# A nanobody against a Gribaldobacteria nucleotidyltransferase domain protein

A phenylalanine stands out among the isoleucines and charged residues of a mostly helical site on the target, a polymerase beta nucleotidyltransferase domain-containing protein from Candidatus Gribaldobacteria. All structures and outcomes here are model predictions, so experiments could show something different.

Target sequence: MVMNLKINKGKIKEIAQKYNLEMVLLFGSQVNGRTKPDSDIDIAYSAQKLLSTDEKIGLNNELCDLFHKDIVDQVDIRNANPLLLHEISTNSQLLFGKEIDYIKFRTRAFRVFIDSESLFKLKESLIKKRQKFLSEMIYAK

Starting nanobody (VHH): QVQLVESGGGLVQAGGSLRLSCAASGFISSDGVWAWYRQAPGKEREWVAAIFTSSDSQKYADSVKGRFTISRDNAKNTVYLQMNSLKPEDTAVYYCYVVQSRNYWGQGTQVTVSA

Backbone model:
């Protein structure tokens, strides 16, 4: 069963204003429609300045209350690795923020991903070559 | 809101050339990116080339560098992929992709390269 999450945009705006967030995105399974009964809520955000540990905890509590969940995974976009940035940029919904800022984010995430892609493919190729070499040593004996 | 239509695919002999076109209907922001992807039978869809609308900078996958060229005609709202020195491993369905506030994909155009 695919569940469409009903989102209170007014409460998202209040939370974003309280924590000085510039952009709030829903991403992951809730956007691509592959939800299961216990699927997590994944939230990415951008803030004007880095949130303190206490602010991150407070934000998480507010998000958990909003979505009626015990667990909400939250990610500061500035701290996401390239693979996570790609996931967020390709499978997300803008909950709060300017559409132009969202487009700029997605364009930057795309550039980072393609600049990193050849390294990811090389790493995968080297792992496969080592696994094949080790397999051939075992079976040759 | 935006529709992408690819054209220019077909059958070509190894060493030959094809030019793919992707025409967009609707607004494309000056801050987006156009890309070509391809999907060979039994494989995952992979990125081929991209052009960034604000800078006109171009990027290519290693497998096509020096053989493929991406270009854009802003007046026609169209992106092209010039494919030269084609190889059988270039055989795939080629998809146009546009990054805006949503993901926009074309229907795909088949490219078949025979030995």
């Amino acid at each position: 069963m695919v569940m469409n999450l009903k989102i209170n945009k007014g409460k998202i705006k209040e939370i974003a204003q309280k924590y000085n967030l510039e952009m709030v995105l829903l991403f992951g399974s809730q956007v691509n429609g592959r939800t299961k009964p216990d699927s997590d809520i994944d939230i990415a955000y951008s803030a004007q300045k880095l949130l303190s540990t206490d602010e991150k905890i407070g934000l998480n509590n507010e998000l958990c209350d909003l979505f009626h969940k015990d667990i909400v995974d939250q990610v500061d976009i500035r701290n996401a690795n390239p693979l996570l940035l790609h996931e967020i940029s390709t499978n997300s919904q803008l909950l709060f923020g300017k559409e132009i800022d969202y487009i700029k984010f997605r364009t930057r995430a795309f550039r980072v991903f393609i600049d990193s892609e050849s390294l990811f493919k090389l790493k995968e190729s080297l792992i496969k070559k080592r696994q094949k070499f080790l397999s051939e040593m075992i079976y040759a004996k | 809101q935006v529709q992408l239509v690819e054209s220019g695919g077909g059958l070509v002999q190894a060493g030959g050339s094809l030019r793919l076109s992707c025409a967009a209907s609707g607004f494309i922001s000056s801050d987006g990116v156009w890309a070509w992807y391809r999907q060979a039978p039994g494989k995952e869809r992979e990125w081929v080339a991209a052009i960034f609308t604000s800078s006109d900078s171009q990027k290519y996958a290693d497998s096509v560098k020096g053989r493929f060229t991406i270009s854009r005609d802003n007046a026609k709202n169209t992106v092209y992929l010039q494919m030269n020195s084609l190889k059988p491993e270039d055989t795939a369905v080629y998809y146009c992709y546009v990054v805006q506030s949503r993901n926009y994909w074309g229907q795909g155009t088949q490219v078949t390269v025979s030995a």

Numbering is sequential along each chain, with no antibody scheme. Initially, binder V33, A35, Y37, A50, F52 and Y97 surround target F110, while CDR3 meets target R106. Each trial applies its swaps to the baseline, the best design so far.

## CDR2 and the surface around target F110 and R111

Trial 1 makes F52D/R102W, and the predicted consequence for complex formation is a large loss. In the baseline, F52 in CDR2 rests against target T107, F110, R111 and I114, and the backbone of R102 in CDR3 hydrogen-bonds to target R106. The variant cannot be placed reliably. Putting a carboxylate on that largely nonpolar patch is a plausible cost, but the tryptophan may contribute.

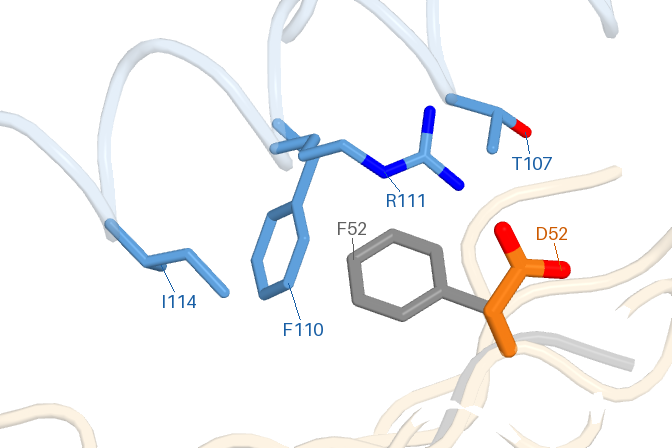
F52D laid onto the earlier pose, with the old side chain gray, the new one orange and target T107, F110, R111 and I114 blue. The close-ups each come from a single predicted structure, whose polar contacts are dashed; a bond that most other predictions lack is treated as absent in the text.

In trial 2, with A50L/K59G in CDR2, predicted affinity declines steeply from the baseline. Binder A50 normally touches target F110, while binder K59 lies along target I114 and forms a salt bridge with D115. No dependable pose emerges. Leucine may crowd the phenylalanine, and glycine has no side chain to replace lysine's contacts.

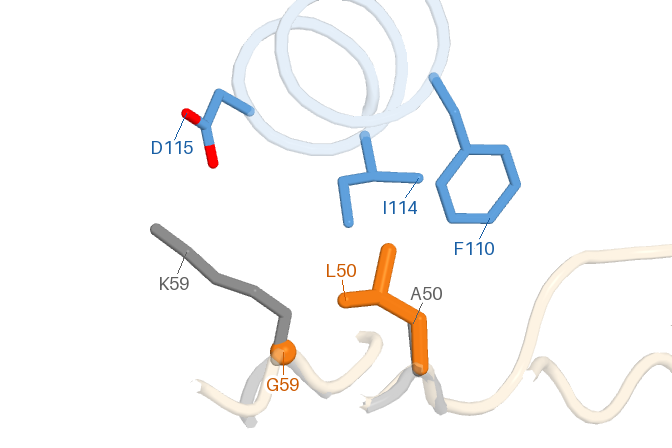
A50L/K59G laid onto the earlier pose, beside target F110, I114 and D115.

The S57E swap of trial 3 seems to help predicted binding. Serine at this CDR2 position has no lasting target contact, whereas glutamate has the reach and charge to form a salt bridge with target R111. S57E joins the baseline.

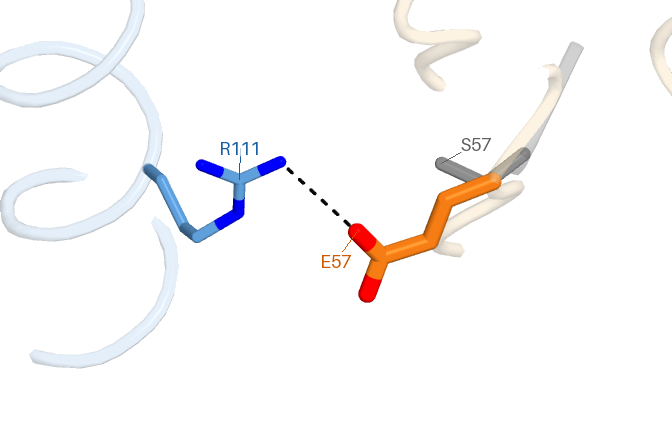
S57E with target R111.

Trial 4 makes F52Y alone, and the modelled result is a large loss in complex formation. Tyrosine adds only a hydroxyl to the ring lying among target T107, F110, R111 and I114, yet the binder's placement becomes uncertain. The patch may offer neither room nor a partner for that polar group.

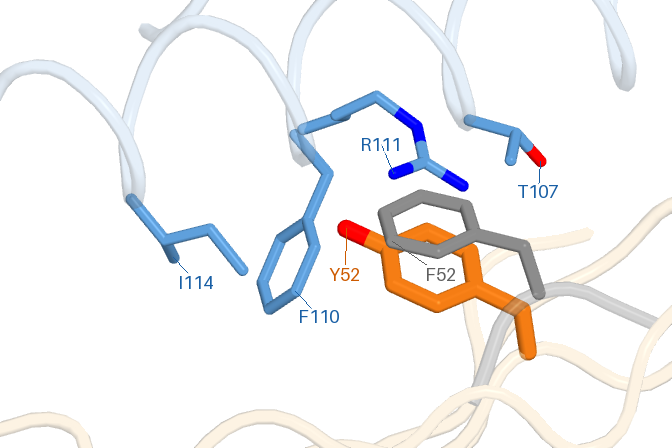
F52Y with target T107, F110, R111 and I114.

## The loops along target E99 to R111

For G32A/F52L/S101G in trial 5, computed affinity falls far below the baseline. Beforehand, G32 in CDR1 grazes target I103 and T107, and S101 in CDR3 hydrogen-bonds to target E99 and, through its backbone, R106. The variant also gives up the aromatic ring of binder F52. It has no trustworthy pose, and the cost cannot be divided among the swaps.

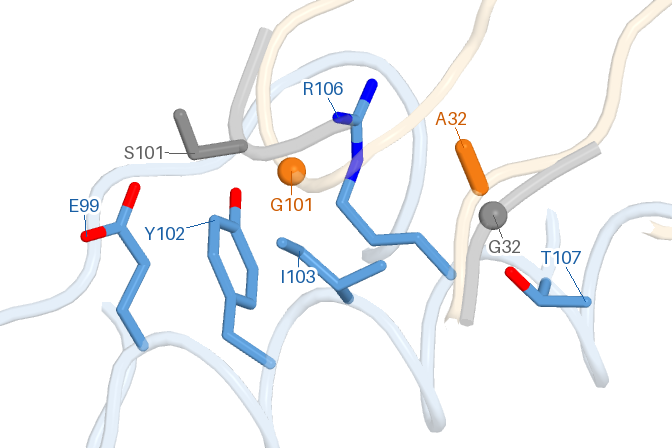
G32A/S101G laid onto the earlier pose, near target E99, Y102, I103, R106 and T107.

Trial 6's Q100W, in CDR3, appears to hurt predicted binding. Tryptophan keeps the backbone hydrogen bond to target R106 and adds packing against I103. Framework Y37 and W47 gain contacts with target H86 and F110 respectively, but binder D31 leaves target I100 and K104, and binder Y97 leaves target F110. Accommodating the bulky ring may cost more than it returns.

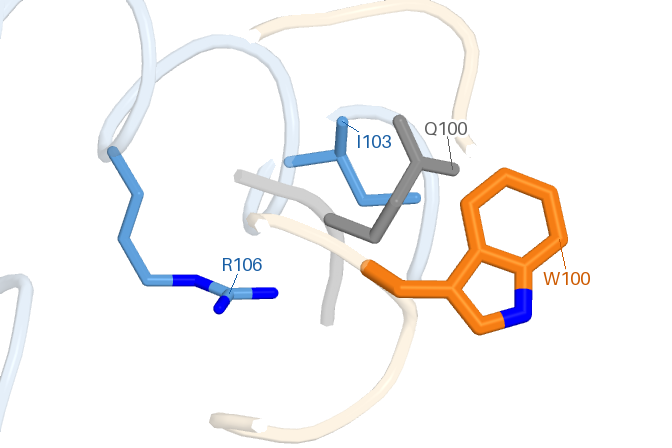
Q100W with target I103 and R106.

Trial 7 makes D31E/V99L, and the predicted effect on complex formation is a gain. In CDR1, E31 keeps the packing against target I100 and K104 and adds I103, though its backbone bond to T107 goes. In CDR3, L99 reaches target F110 as well as R106. The longer side chains seem to outweigh other losses: binder A35 and Y37 leave target F110, and binder S101 loses its backbone bond to target R106. Both swaps are carried forward, their separate shares unknown.

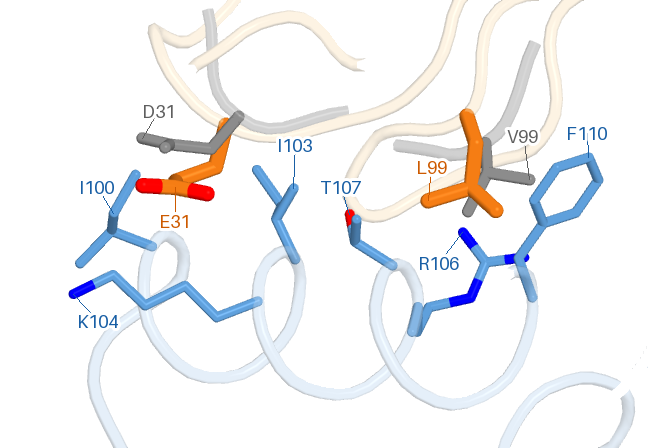
D31E/V99L with target I100, I103, K104, R106, T107 and F110.

With G32D in trial 8, expected affinity drops sharply from the baseline. The glycine backbone now hydrogen-bonds to target T107, whereas aspartate only brushes I103. Binder E31 picks up a backbone bond to target T107 and binder F52 gains contact with target I114, but binder K59 comes close to the like charge of target R111. This part of CDR1 may need glycine's small size or flexibility.

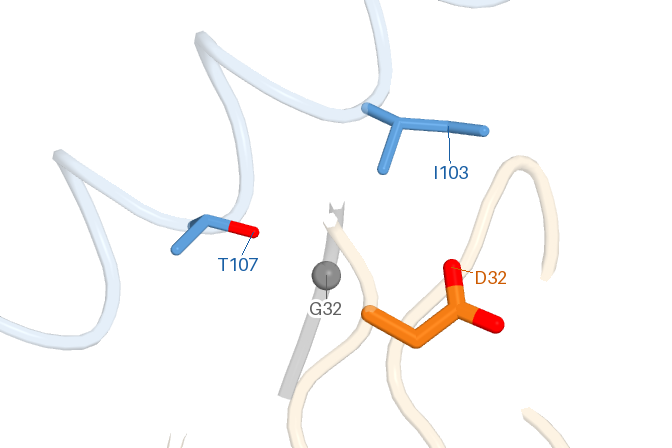
G32D with target I103 and T107.

The V33L/S55D pair in trial 9 seems to do little to modelled binding and is not kept. Leucine in CDR1 touches target T107 and F110 just as valine does. In CDR2, D55 forms a salt bridge with target R111 where serine had no stable contact. That arginine already pairs with binder E57, so another acid may add little.

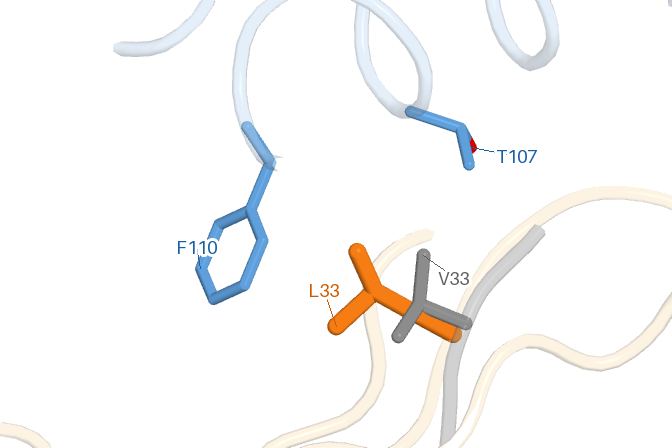
V33L with target T107 and F110.

Trial 10 makes S29N in CDR1, with no real difference predicted for complex formation. Serine skims target I100 and I103, and asparagine sits more firmly on I103. A polar amide probably gains little from a nonpolar neighbour, and the baseline keeps serine.

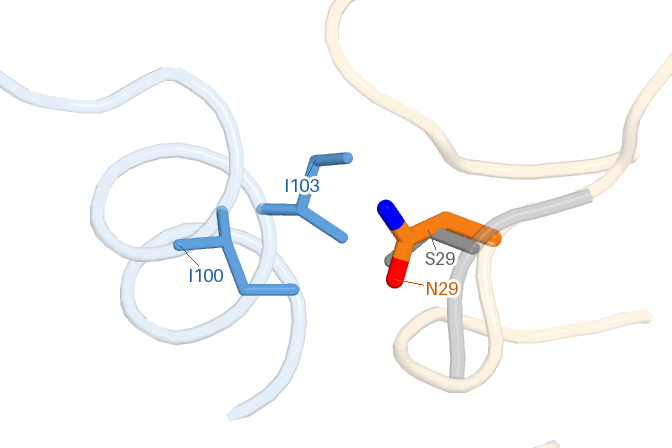
S29N with target I100 and I103.

For V33L/L99P in trial 11, predicted affinity declines from the baseline. Binder L33 again retains valine's contacts, but P99 trades leucine's packing on target R106 and F110 for glancing contact with I103 and R106. Binder S101 loses its hydrogen bond to target E99, although binder W47 gains contact with target F110 and binder R102 a backbone bond to target R106. Proline, shorter and more rigid, is the likelier cause, but it is not tested alone.

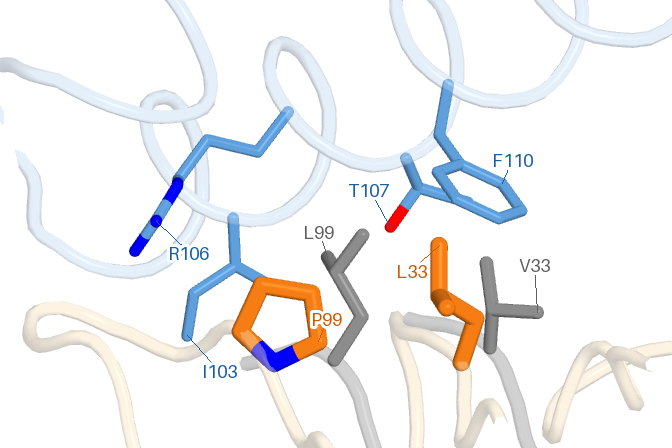
V33L/L99P with target I103, R106, T107 and F110.

Trial 12's T53L/S101Y/N103D seems to help computed binding. In CDR3, Y101 gives up serine's hydrogen bond to target E99 but spreads across E99, Y102 and now I103, with a backbone bond to R106. Binder D103 turns a hydrogen bond with target R106 into a salt bridge, and binder E31 regains its backbone bond to target T107. Position 53 in CDR2 has no consistent contact before or after. Broader packing and charge pairing are plausible reasons, though no swap is isolated. All three enter the baseline.

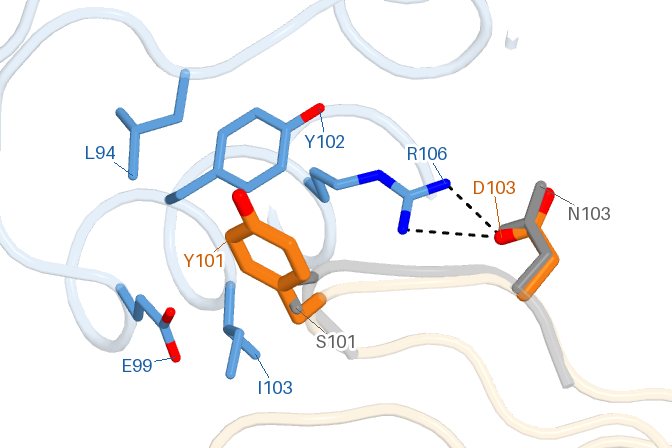
S101Y/N103D with target L94, E99, Y102, I103 and R106.

## Binder position 52 and the surrounding loops

Trial 13 makes S29P/E31Q/F52H, and the modelled consequence is a large loss in complex formation. In the baseline, binder S29 touches target I103, binder E31 lies against target I100 and K104, and binder F52 covers the patch around target F110. The variant finds no convincing pose. Histidine's polarity, a stiffer CDR1 or the missing charge could each matter.

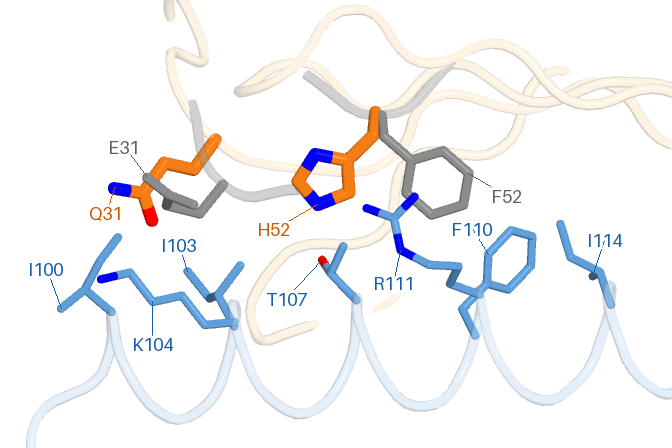
E31Q/F52H laid onto the earlier pose, with target I100, K104, T107, F110, R111 and I114.

With F52T/E57Q/Y101W in trial 14, predicted affinity sinks far below the baseline. The small T52 loses phenylalanine's contacts, and neutral Q57 loses the salt bridge to target R111. Binder W101 keeps contact with target E99 and the backbone bond to R106, but leaves Y102 and I103. Every swap sheds contacts, so none can be singled out.

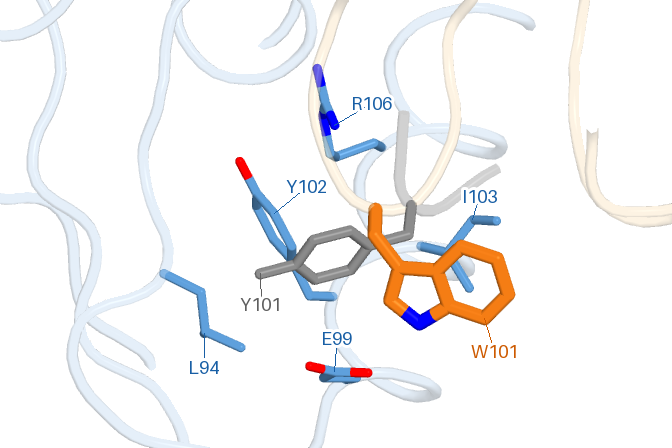
Y101W with target L94, E99, Y102, I103 and R106.

The E31W/F52W/Y101N swaps of trial 15 appear to hurt predicted binding badly. The pose shifts: binder W31 lands on target F110 and R111, binder W52 moves to target I103, and the backbone of binder N101 bonds to target R111. Binder L99 gains target T107, but CDR2 loses the E57 salt bridge and the packing of A50 and K59. The larger rings may not fit the original arrangement.

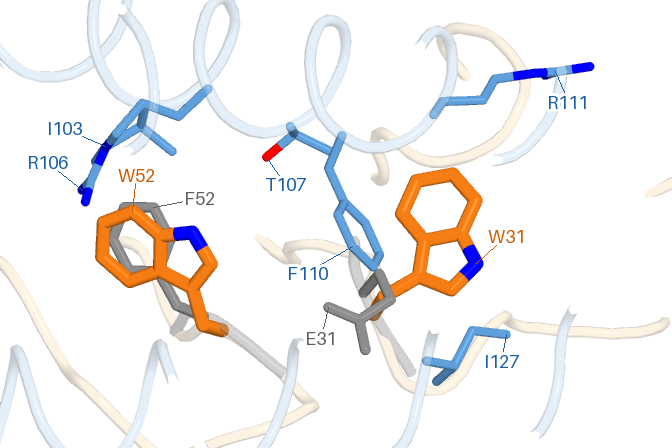
E31W/F52W with the old binder laid onto the new pose, near target I103, R106, T107, F110, R111 and I127.

## The whole interface

The best design comes from trial 12 and carries D31E/T53L/S57E/V99L/S101Y/N103D. It is predicted to bind far better than the start, and its interface is modelled with confidence.

Final sequence: QVQLVESGGGLVQAGGSLRLSCAASGFISSEGVWAWYRQAPGKEREWVAAIFLSSDEQKYADSVKGRFTISRDNAKNTVYLQMNSLKPEDTAVYYCYVLQYRDYWGQGTQVTVSA

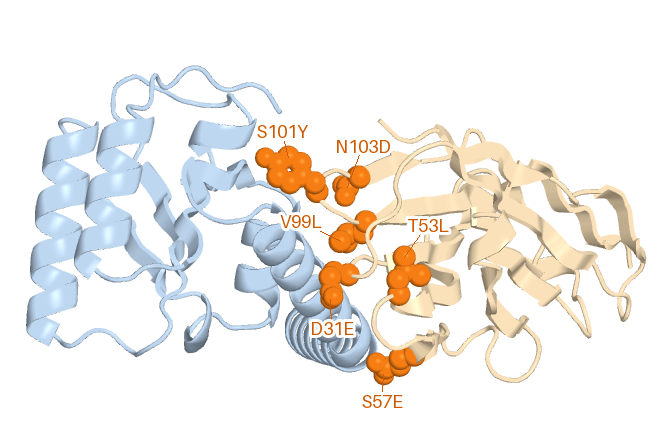
The final complex, with the target pale blue, the binder pale orange and side chains that differ from the start as orange spheres.

The predictions favor a nonpolar core over target F110 and I114, built from binder F52 with V33, W47, A50 and L99. Around it they favor complementary charges: binder E57 for target R111, binder K59 for target D115 and binder D103 for target R106. Toward target E99 to K104, they favor glutamate at binder 31 and tyrosine at binder 101, with the CDR3 backbone bonded to target R106. Only E57 shows its benefit in isolation.

They disfavor replacing binder F52: every variant that does so fares far worse, including the lone swap to tyrosine. Aspartate at binder 32 and tryptophan at 100 are also unfavorable, as are, less certainly, proline at 99, leucine at 50 and glycine at 59, each seen only alongside another swap.